The target is a DUF4440 domain-containing protein from the parasitic roundworm Trichinella, possibly one domain of a longer chain. DUF stands for "domain of unknown function".

Target sequence: MAVNDAEINEGWKLNFQAQPKLFPLEFSGLINKELREKLEKRIEDYSKQLISANWNSLDGFFYPTNAKVIFPDGKTVNSKEEIVNRLKKESEEKKHQVSYRVEEVVGCDDWAFTRGTFKIQLDKQELDHGKYIIVWRKYKDEYMIYNFIFNSSKSEAK

The site is mostly β-strand surface, bordered by a helix carrying W12, N15 and F16 and by several loops. It mixes nonpolar side chains (I70, W111, F113, I133, V135, I149) with polar and charged ones (K68, E104, D109, R115, K131, N147, N151). The binder is a 65-residue minibinder with two helices, called helix 1 and helix 2 here.

Starting binder: QEEEEEENEQMLRYAEEMRESILEAFEEEAEEDEDGSEEARERRQRRKERPLSLFQMILERLLQQ

Backbone model:
């Protein structure tokens, strides 16, 4: 089937011609330098807390309810406490440095996402790299991680 | 080739889990203003219309991963 079923079934809003201002150019291109810089800083701060083992500070990056992380092994963790505990356990087993590169940022009111790549190193030796998406949701005027999925490119290679 | 197809299937599973989570959050926001003021009702309406478009973009990115 050449036609995207999800686009047809859910895309009726894109064909909703009575309200063209519901999809203004700034919505699709609402990403501006300010939002991108803000979220790049947020991700950088997140990685610094992870590397520095500042678990109380790291906890504050996740949306307080229903935050979800989908790890490369396919397991989904659905509570902020368990997310932090798993990150802590993995960080203590691997004294590694994580870096993120932001390739795309899109925002809409209380929601945004960032898409990009990550790299994990130990003593400057690359251990892993891959792709990620973070869905951000505002809580008290601060973007918090609501969904975080990342997939290792090395763990998929044989 | 075959390894890329396995990665795509895994990403589709991840996308479905994120899709359900995001849709649930949108419905939660829509329901919390049931007895709200007129101002709160207007905010809910604006949020409903915008998040759906953002969700569509996120889903497309997930499916391209």
């Amino acid at each position: 089937m050449a036609v995207n079923d999800a686009e047809i079934n859910e895309g009726w809003k894109l064909n909703f011609q009575a309200q063209p201002k519901l999809f203004p150019l700034e919505f699709s291109g609402l990403i501006n330098k300010e939002l991108r810089e803000k979220l790049e800083k947020r991700i950088e701060d997140y990685s610094k807390q992870l590397i520095s083992a500042n678990w109380n500070s790291l906890d504050g990056f996740f949306y307080p309810t229903n935050a979800k992380v989908i790890f490369p092994d396919g397991k989904t963790v659905n509570s902020k406490e368990e997310i932090v505990n798993r990150l802590k356990k993995e960080s203590e087993e691997k004294k590694h440095q994580v870096s993120y590169r932001v390739e795309e940022v899109v925002g809409c009111d209380d929601w945004a996402f960032t898409r990009g790549t990550f790299k994990i190193q130990l003593d400057k030796q690359e251990l892993d790299h891959g792709k990620y998406i973070i869905v951000w949701r505002k809580y008290k005027d601060e973007y918090m991680i609501y969904n975080f999925i990342f997939n290792s490119s090395k763990s998929e290679a044989k | 080739q075959e390894e890329e197809e396995e990665e795509n299937e895994q990403m589709l599973r991840y996308a479905e889990e994120m899709r359900e989570s995001i849709l649930e959050a949108f419905e939660e926001e829509a329901e919390e203003d049931e007895d709200g003021s007129e101002e709160a009702r207007e905010r809910r309406q604006r949020r409903k219309e915008r998040p759906l478009s953002l969700f569509q973009m996120i889903l497309e990115r997930l499916l391209q991963q």

All the structures here are computer predictions, and each effect is judged from the predicted binding interface; nothing is measured. The starting binder is the first reference, and the model cannot settle on where it sits.

The first design carries E17T, in helix 1. If E17T is introduced, the predicted verdict for binding will be no change. Neither E17 nor T17 can be given trustworthy contacts, because the binder has no reliable placement with either. The change swaps a negative charge for a small polar group, but without a dependable pose its local effect can't be read. The reference stays as it was.

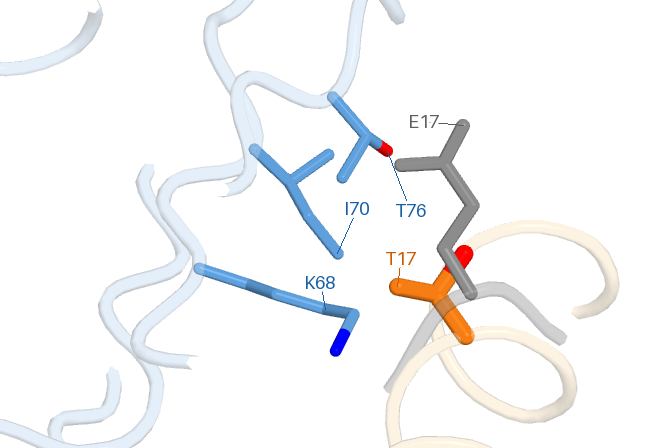
E17T, with the old side chain in gray, the new one in orange and target residues K68, I70 and T76 in blue; the old binder is laid onto the new pose. The close-ups each come from a single predicted structure, whose polar contacts are dashed; the text goes by what most predictions agree on, which may be fewer bonds.

The next design makes one change in helix 1, Y14K. Looking at Y14K, the predicted verdict is strongly favorable, a large gain. The binder now has a confident pose, in which K14 lies against target I70 and I149 and hydrogen-bonds to N151 and to the backbone of F71 and F150. Lysine probably suits this spot because its long nonpolar stem can rest on the isoleucines while its charged end meets polar groups. What Y14 did is unknown, since its pose was unreliable. Y14K is carried forward as the new reference.

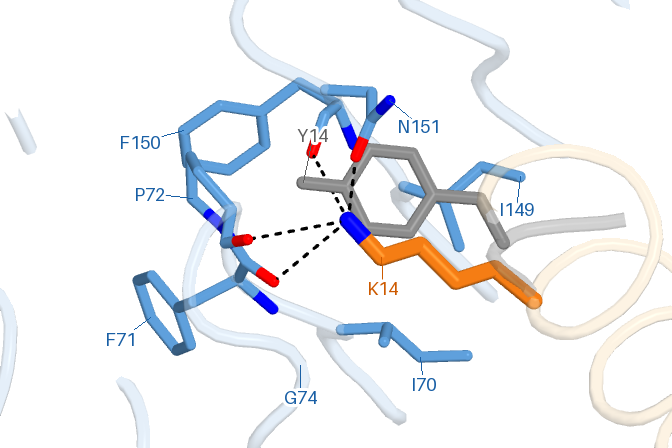
Y14K near target residues I70, F71, N151 and their neighbors, with the old binder laid onto the new pose.

I58V trims a side chain in the middle of helix 2. Computed for I58V: much weaker binding to the target. In the reference, I58 rests against target E104, F113, T114 and R115; V58 keeps F113 and adds V135. Valine is slightly smaller, which may cost some coverage, but the whole pose also shifts. Helix 1 loses E7's contacts with S153 and M11's with K131, even as new polar contacts form elsewhere, so the drop can't be pinned on residue 58 alone. The reference keeps I58.

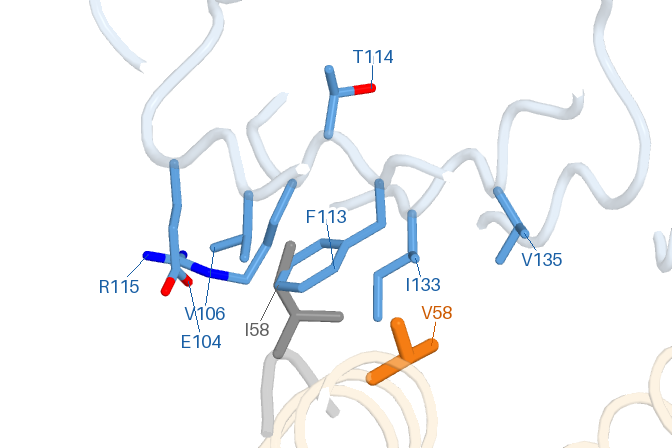
I58V, with target residues E104, V106, F113, T114, R115, I133 and V135.

E3Q sits near the start of helix 1. Once E3Q is made, the binder is predicted to grip the target about as tightly as the reference does. E3 has no steady partner, whereas Q3 hydrogen-bonds to the backbone of target S153. The swap removes a negative charge but stays polar, and one added hydrogen bond at the edge of the interface seems to count for little. The reference is unchanged.

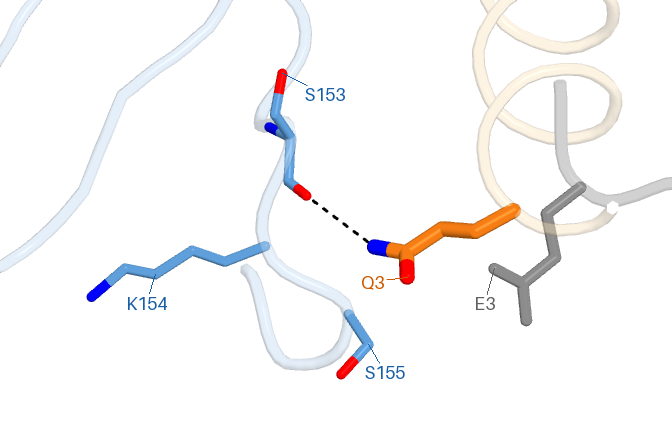
E3Q, with target residues S153, K154 and S155.

Three changes arrive together in helix 2: P51A, S53A and L59V. If P51A, S53A and L59V are introduced, the predicted verdict for binding will be a plain improvement. Their own contacts mostly shrink: P51 touches target C108 and W111 but A51 only W111, S53's faint touch on Q19 disappears, and L59's packing against W12 and I133 falls to a graze of I133 by V59. Elsewhere, binder R50 gains a salt bridge with target D109, a pairing of opposite charges that may help. The same bridge appears in the much weaker I58V design, though, so it can't be the whole story. No single change earns the credit, and all three are carried forward.

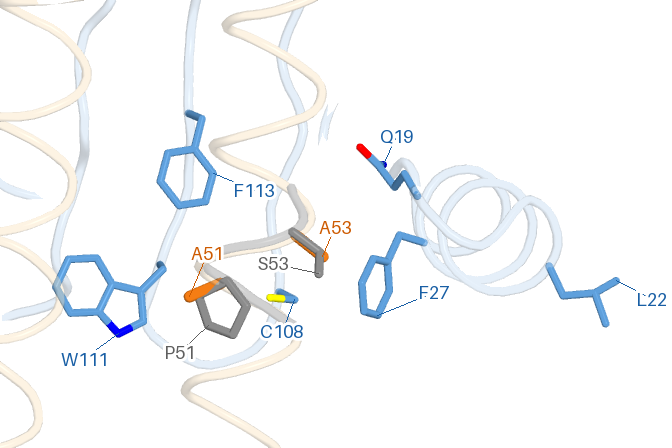
P51A and S53A, with target residues Q19, L22, F27, C108, W111 and F113.

Another triple follows: E16F and M18P in helix 1, with F55L in helix 2. Looking at E16F, M18P and F55L, the predicted verdict is unfavorable. E16 rests against target W12, but F16 finds no steady partner. M18 covers I133, V135, N147 and I149, while P18 keeps only V135 and I149. F55 sits among W12, F113 and V135, and L55 loses all three. Losing an aromatic ring beside W12 and F113 may contribute, but the pose shifts and the changes can't be separated. The reference stays.

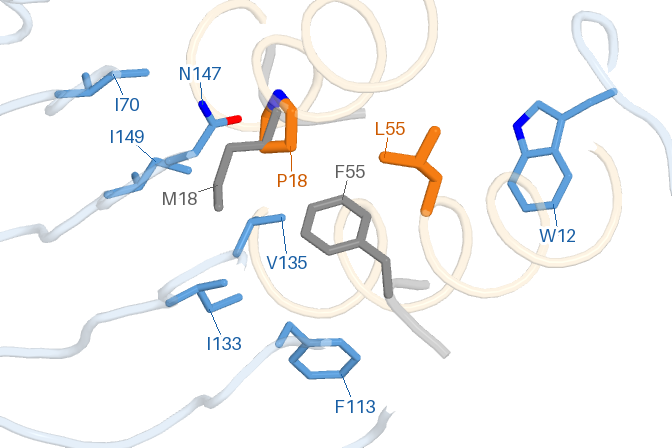
M18P and F55L, with target residues W12, I70, F113, I133, V135, N147 and I149.

L12M, in helix 1, exchanges one nonpolar side chain for another. Computed for L12M: essentially unaltered binding to the target. L12 rests against target W12 and M12 does not, but binder Q56, over on helix 2, moves onto W12 instead. That replacement may be why the loss costs so little. L12 stays in the reference.

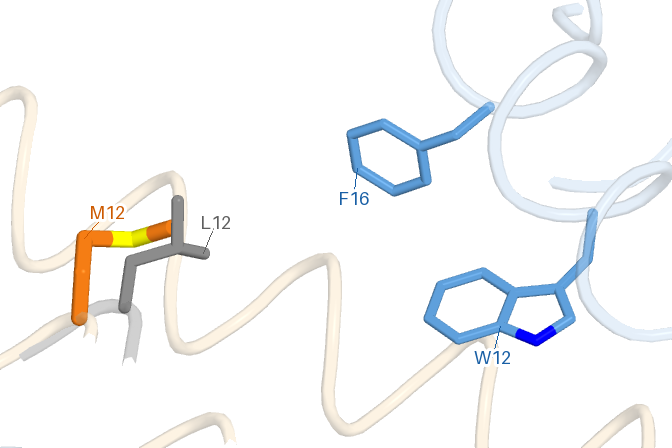
L12M, with target residues W12 and F16.

Position 17 comes up again, now with a trustworthy pose, as E17I. Once E17I is made, the binder is expected to grip the target about as tightly as the reference does. E17 forms a salt bridge with target K68, hydrogen-bonds to T76 and lies against I70 and T76; I17 keeps only the contact with I70. Isoleucine's nonpolar match to I70 may offset the lost charge pairing. The reference keeps E17.

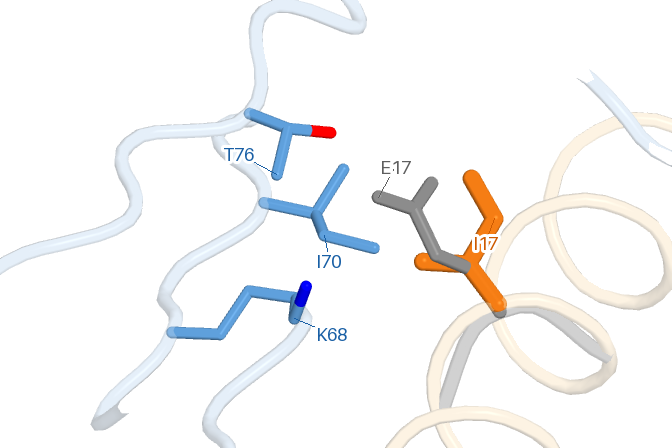
E17I, with target residues K68, I70 and T76.

I22M lies further along helix 1. If I22M is introduced, the predicted verdict for binding will be no change. I22 packs against target W111 and V135, and M22 holds both while also reaching F113. Both side chains are nonpolar, as this pocket seems to prefer, and the extra contact brings no visible gain. I22 remains.

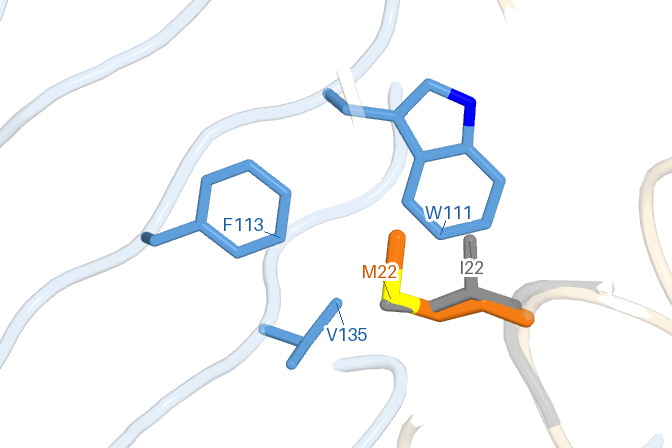
I22M, with target residues W111, F113 and V135; the old binder is laid onto the new pose.

L62E puts a charge near the end of helix 2. Looking at L62E, the predicted verdict is neutral. Both L62 and E62 lie against target R115, K131 and I133, and both hydrogen-bond through their own backbone to K131. E62 adds a salt bridge with R115 and a hydrogen bond to the backbone of Y132. Glutamate's charge suits R115, but it gives up leucine's nonpolar match to I133, which may cancel the benefit. The reference keeps L62.

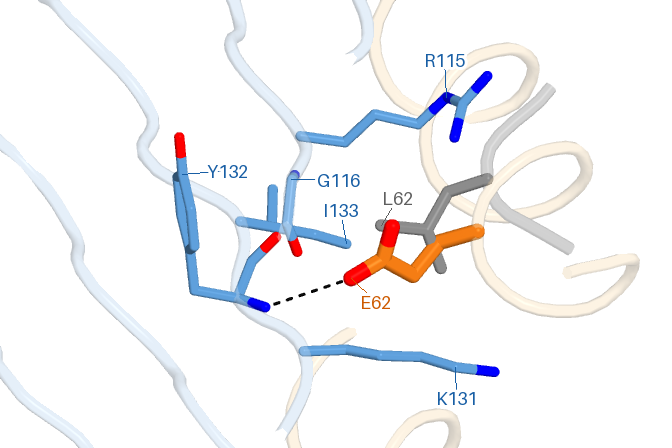
L62E, with target residues R115, G116, K131, Y132 and I133.

Q56S shortens a polar side chain in helix 2. Computed for Q56S: binding to the target about as tight as before. Q56 only grazes target W12 in the reference, and the smaller S56 has no steady contact. With so little to lose, a flat result is unsurprising. Q56 stays.

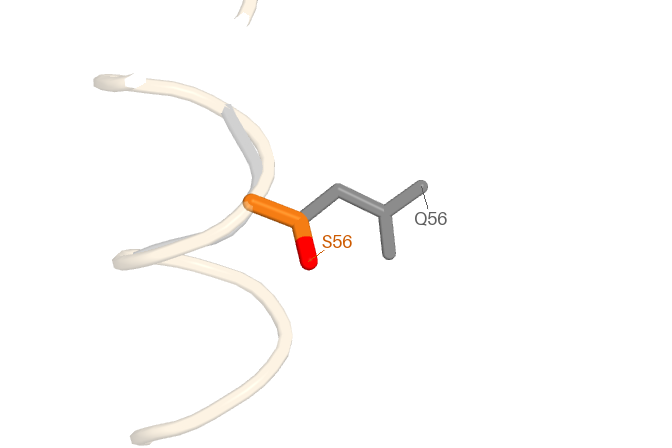
Q56S, with the old binder laid onto the new pose; no target residue is close enough to be drawn.

E60L replaces a charge with a nonpolar side chain in helix 2. Once E60L is made, the binder is predicted to hold the target about as tightly as the reference does. E60 has no steady partner, while L60 settles against target F16, and binder Q56 packs against W12. Leucine matches F16 in its nonpolar character, yet the added contact doesn't register as a gain. E60 is kept.

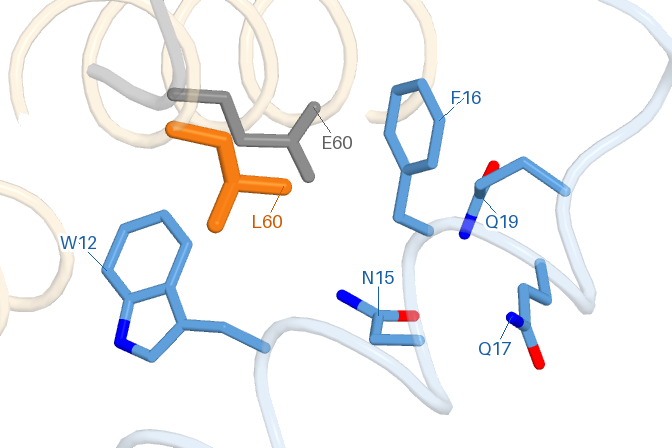
E60L, with target residues W12, N15, F16, Q17 and Q19.

L62M returns to the end of helix 2. If L62M is introduced, the predicted verdict for binding will be no change. M62 keeps L62's backbone hydrogen bond to target K131 and its packing on K131 and I133, but drops R115. Methionine is similar in size and also nonpolar, which fits the small effect. L62 remains in the reference.

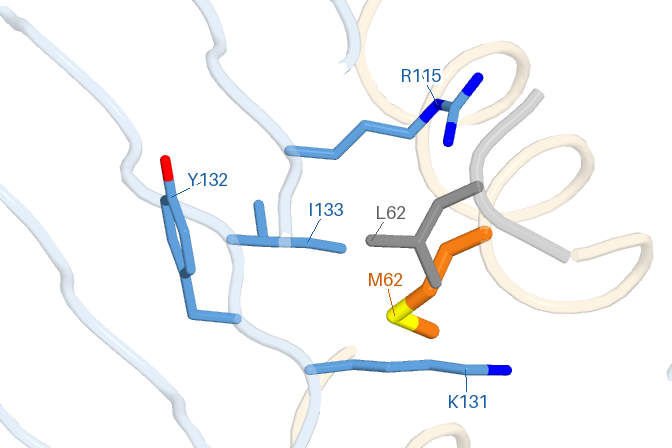
L62M, with target residues R115, K131, Y132 and I133.

E60D keeps the negative charge at position 60 but shortens the side chain. Looking at E60D, the predicted verdict is neutral. D60 just brushes target W12, where E60 touches nothing steadily. The pose shifts: binder R50 and A53 gain contacts with L22 and F23, and I58 trades T114 for E104. The contacts give no clear reason for a gain or a loss. The reference holds.

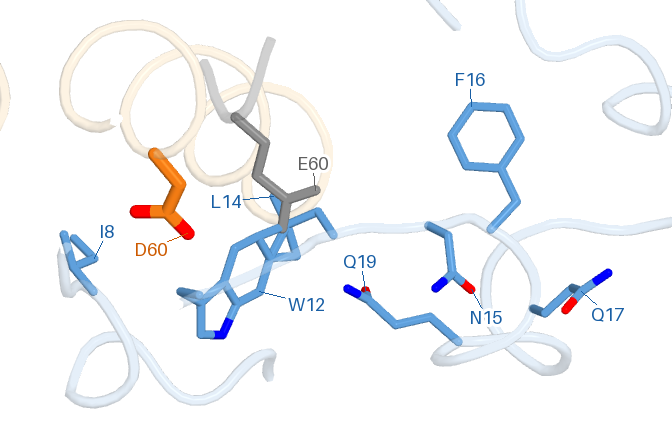
E60D, with target residues W12, N15, F16 and others nearby.

The next design combines R19K and E28K in helix 1 with I58V in helix 2. Computed for R19K, E28K and I58V: roughly unaltered binding to the target. K19 still lies against target W12, as R19 does. E28's hydrogen bond to N66 fades to a graze by K28. I58 covers V106, F113, T114 and R115, while V58 meets R115 and I133. Here V58 comes without the large drop seen earlier, but the reference differs and two other changes ride along, so the contrast can't be resolved. None of the three is adopted.

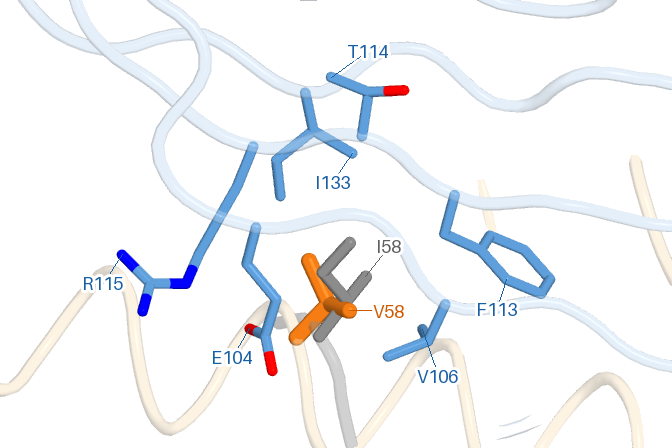
I58V, with target residues E104, V106, F113, T114, R115 and I133.

M18T replaces a long nonpolar side chain in helix 1 with a short polar one. Once M18T is made, the binder is predicted to grip the target more tightly than the reference does, a plain gain. M18 spreads over target I133, V135, N147 and I149; T18 touches only N147 but also hydrogen-bonds to it. A small polar side chain probably suits this asparagine better than methionine. Nearby, K14 gains a hydrogen bond to the backbone of P72, and S21 gains one to K68 and, through its own backbone, one to Y146. M18T is carried forward.

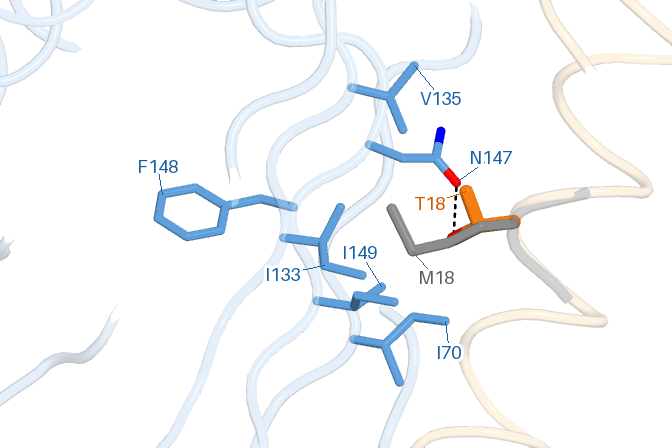
M18T, with target residues I70, I133, V135, N147, F148 and I149.

The M18T design is the overall best, predicted to be far better than the starting binder. It carries Y14K, P51A, S53A, L59V and M18T.

Best binder: QEEEEEENEQMLRKAEETRESILEAFEEEAEEDEDGSEEARERRQRRKERALALFQMIVERLLQQ

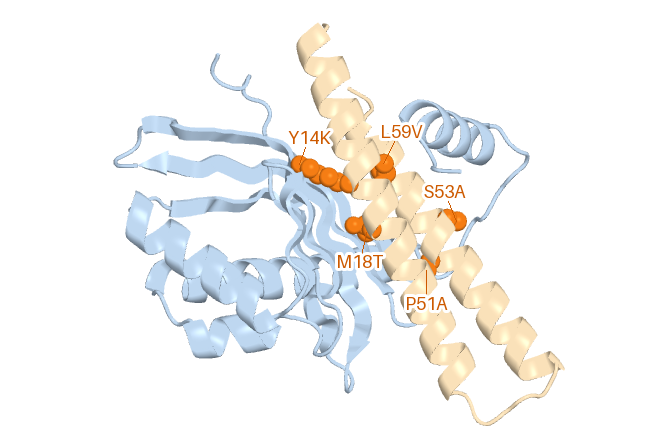
The whole final complex, with the target in pale blue, the binder in pale orange and the side chains that differ from the start as orange spheres.

For this target, the predictions favor a helix 1 whose polar side chains answer the polar groups around the strands. Position 14 matters most clearly: lysine gives a confident pose where tyrosine does not. Position 18 favors a small polar side chain facing N147 over methionine; proline there appears only in a weaker triple, so its own effect is unknown. Position 22 should stay nonpolar against W111 and V135, with isoleucine and methionine about equal.

In helix 2, it is safer to keep the aromatic ring at 55, between W12 and F113, though its loss was tested only alongside other changes. Isoleucine is the cautious choice at 58, because valine does much worse alone but about as well within a later triple. The smaller side chains at 51, 53 and 59 are favored as a set, and R50 can pair with D109.

Positions 12, 17, 56, 60 and 62 tolerate the swaps tried, so they offer freedom more than strength. The main thing to avoid is counting contacts as progress: several changes add a hydrogen bond, a salt bridge or nonpolar packing with no predicted gain, while M18T gives up broad packing for one well-matched polar partner and is predicted to do better.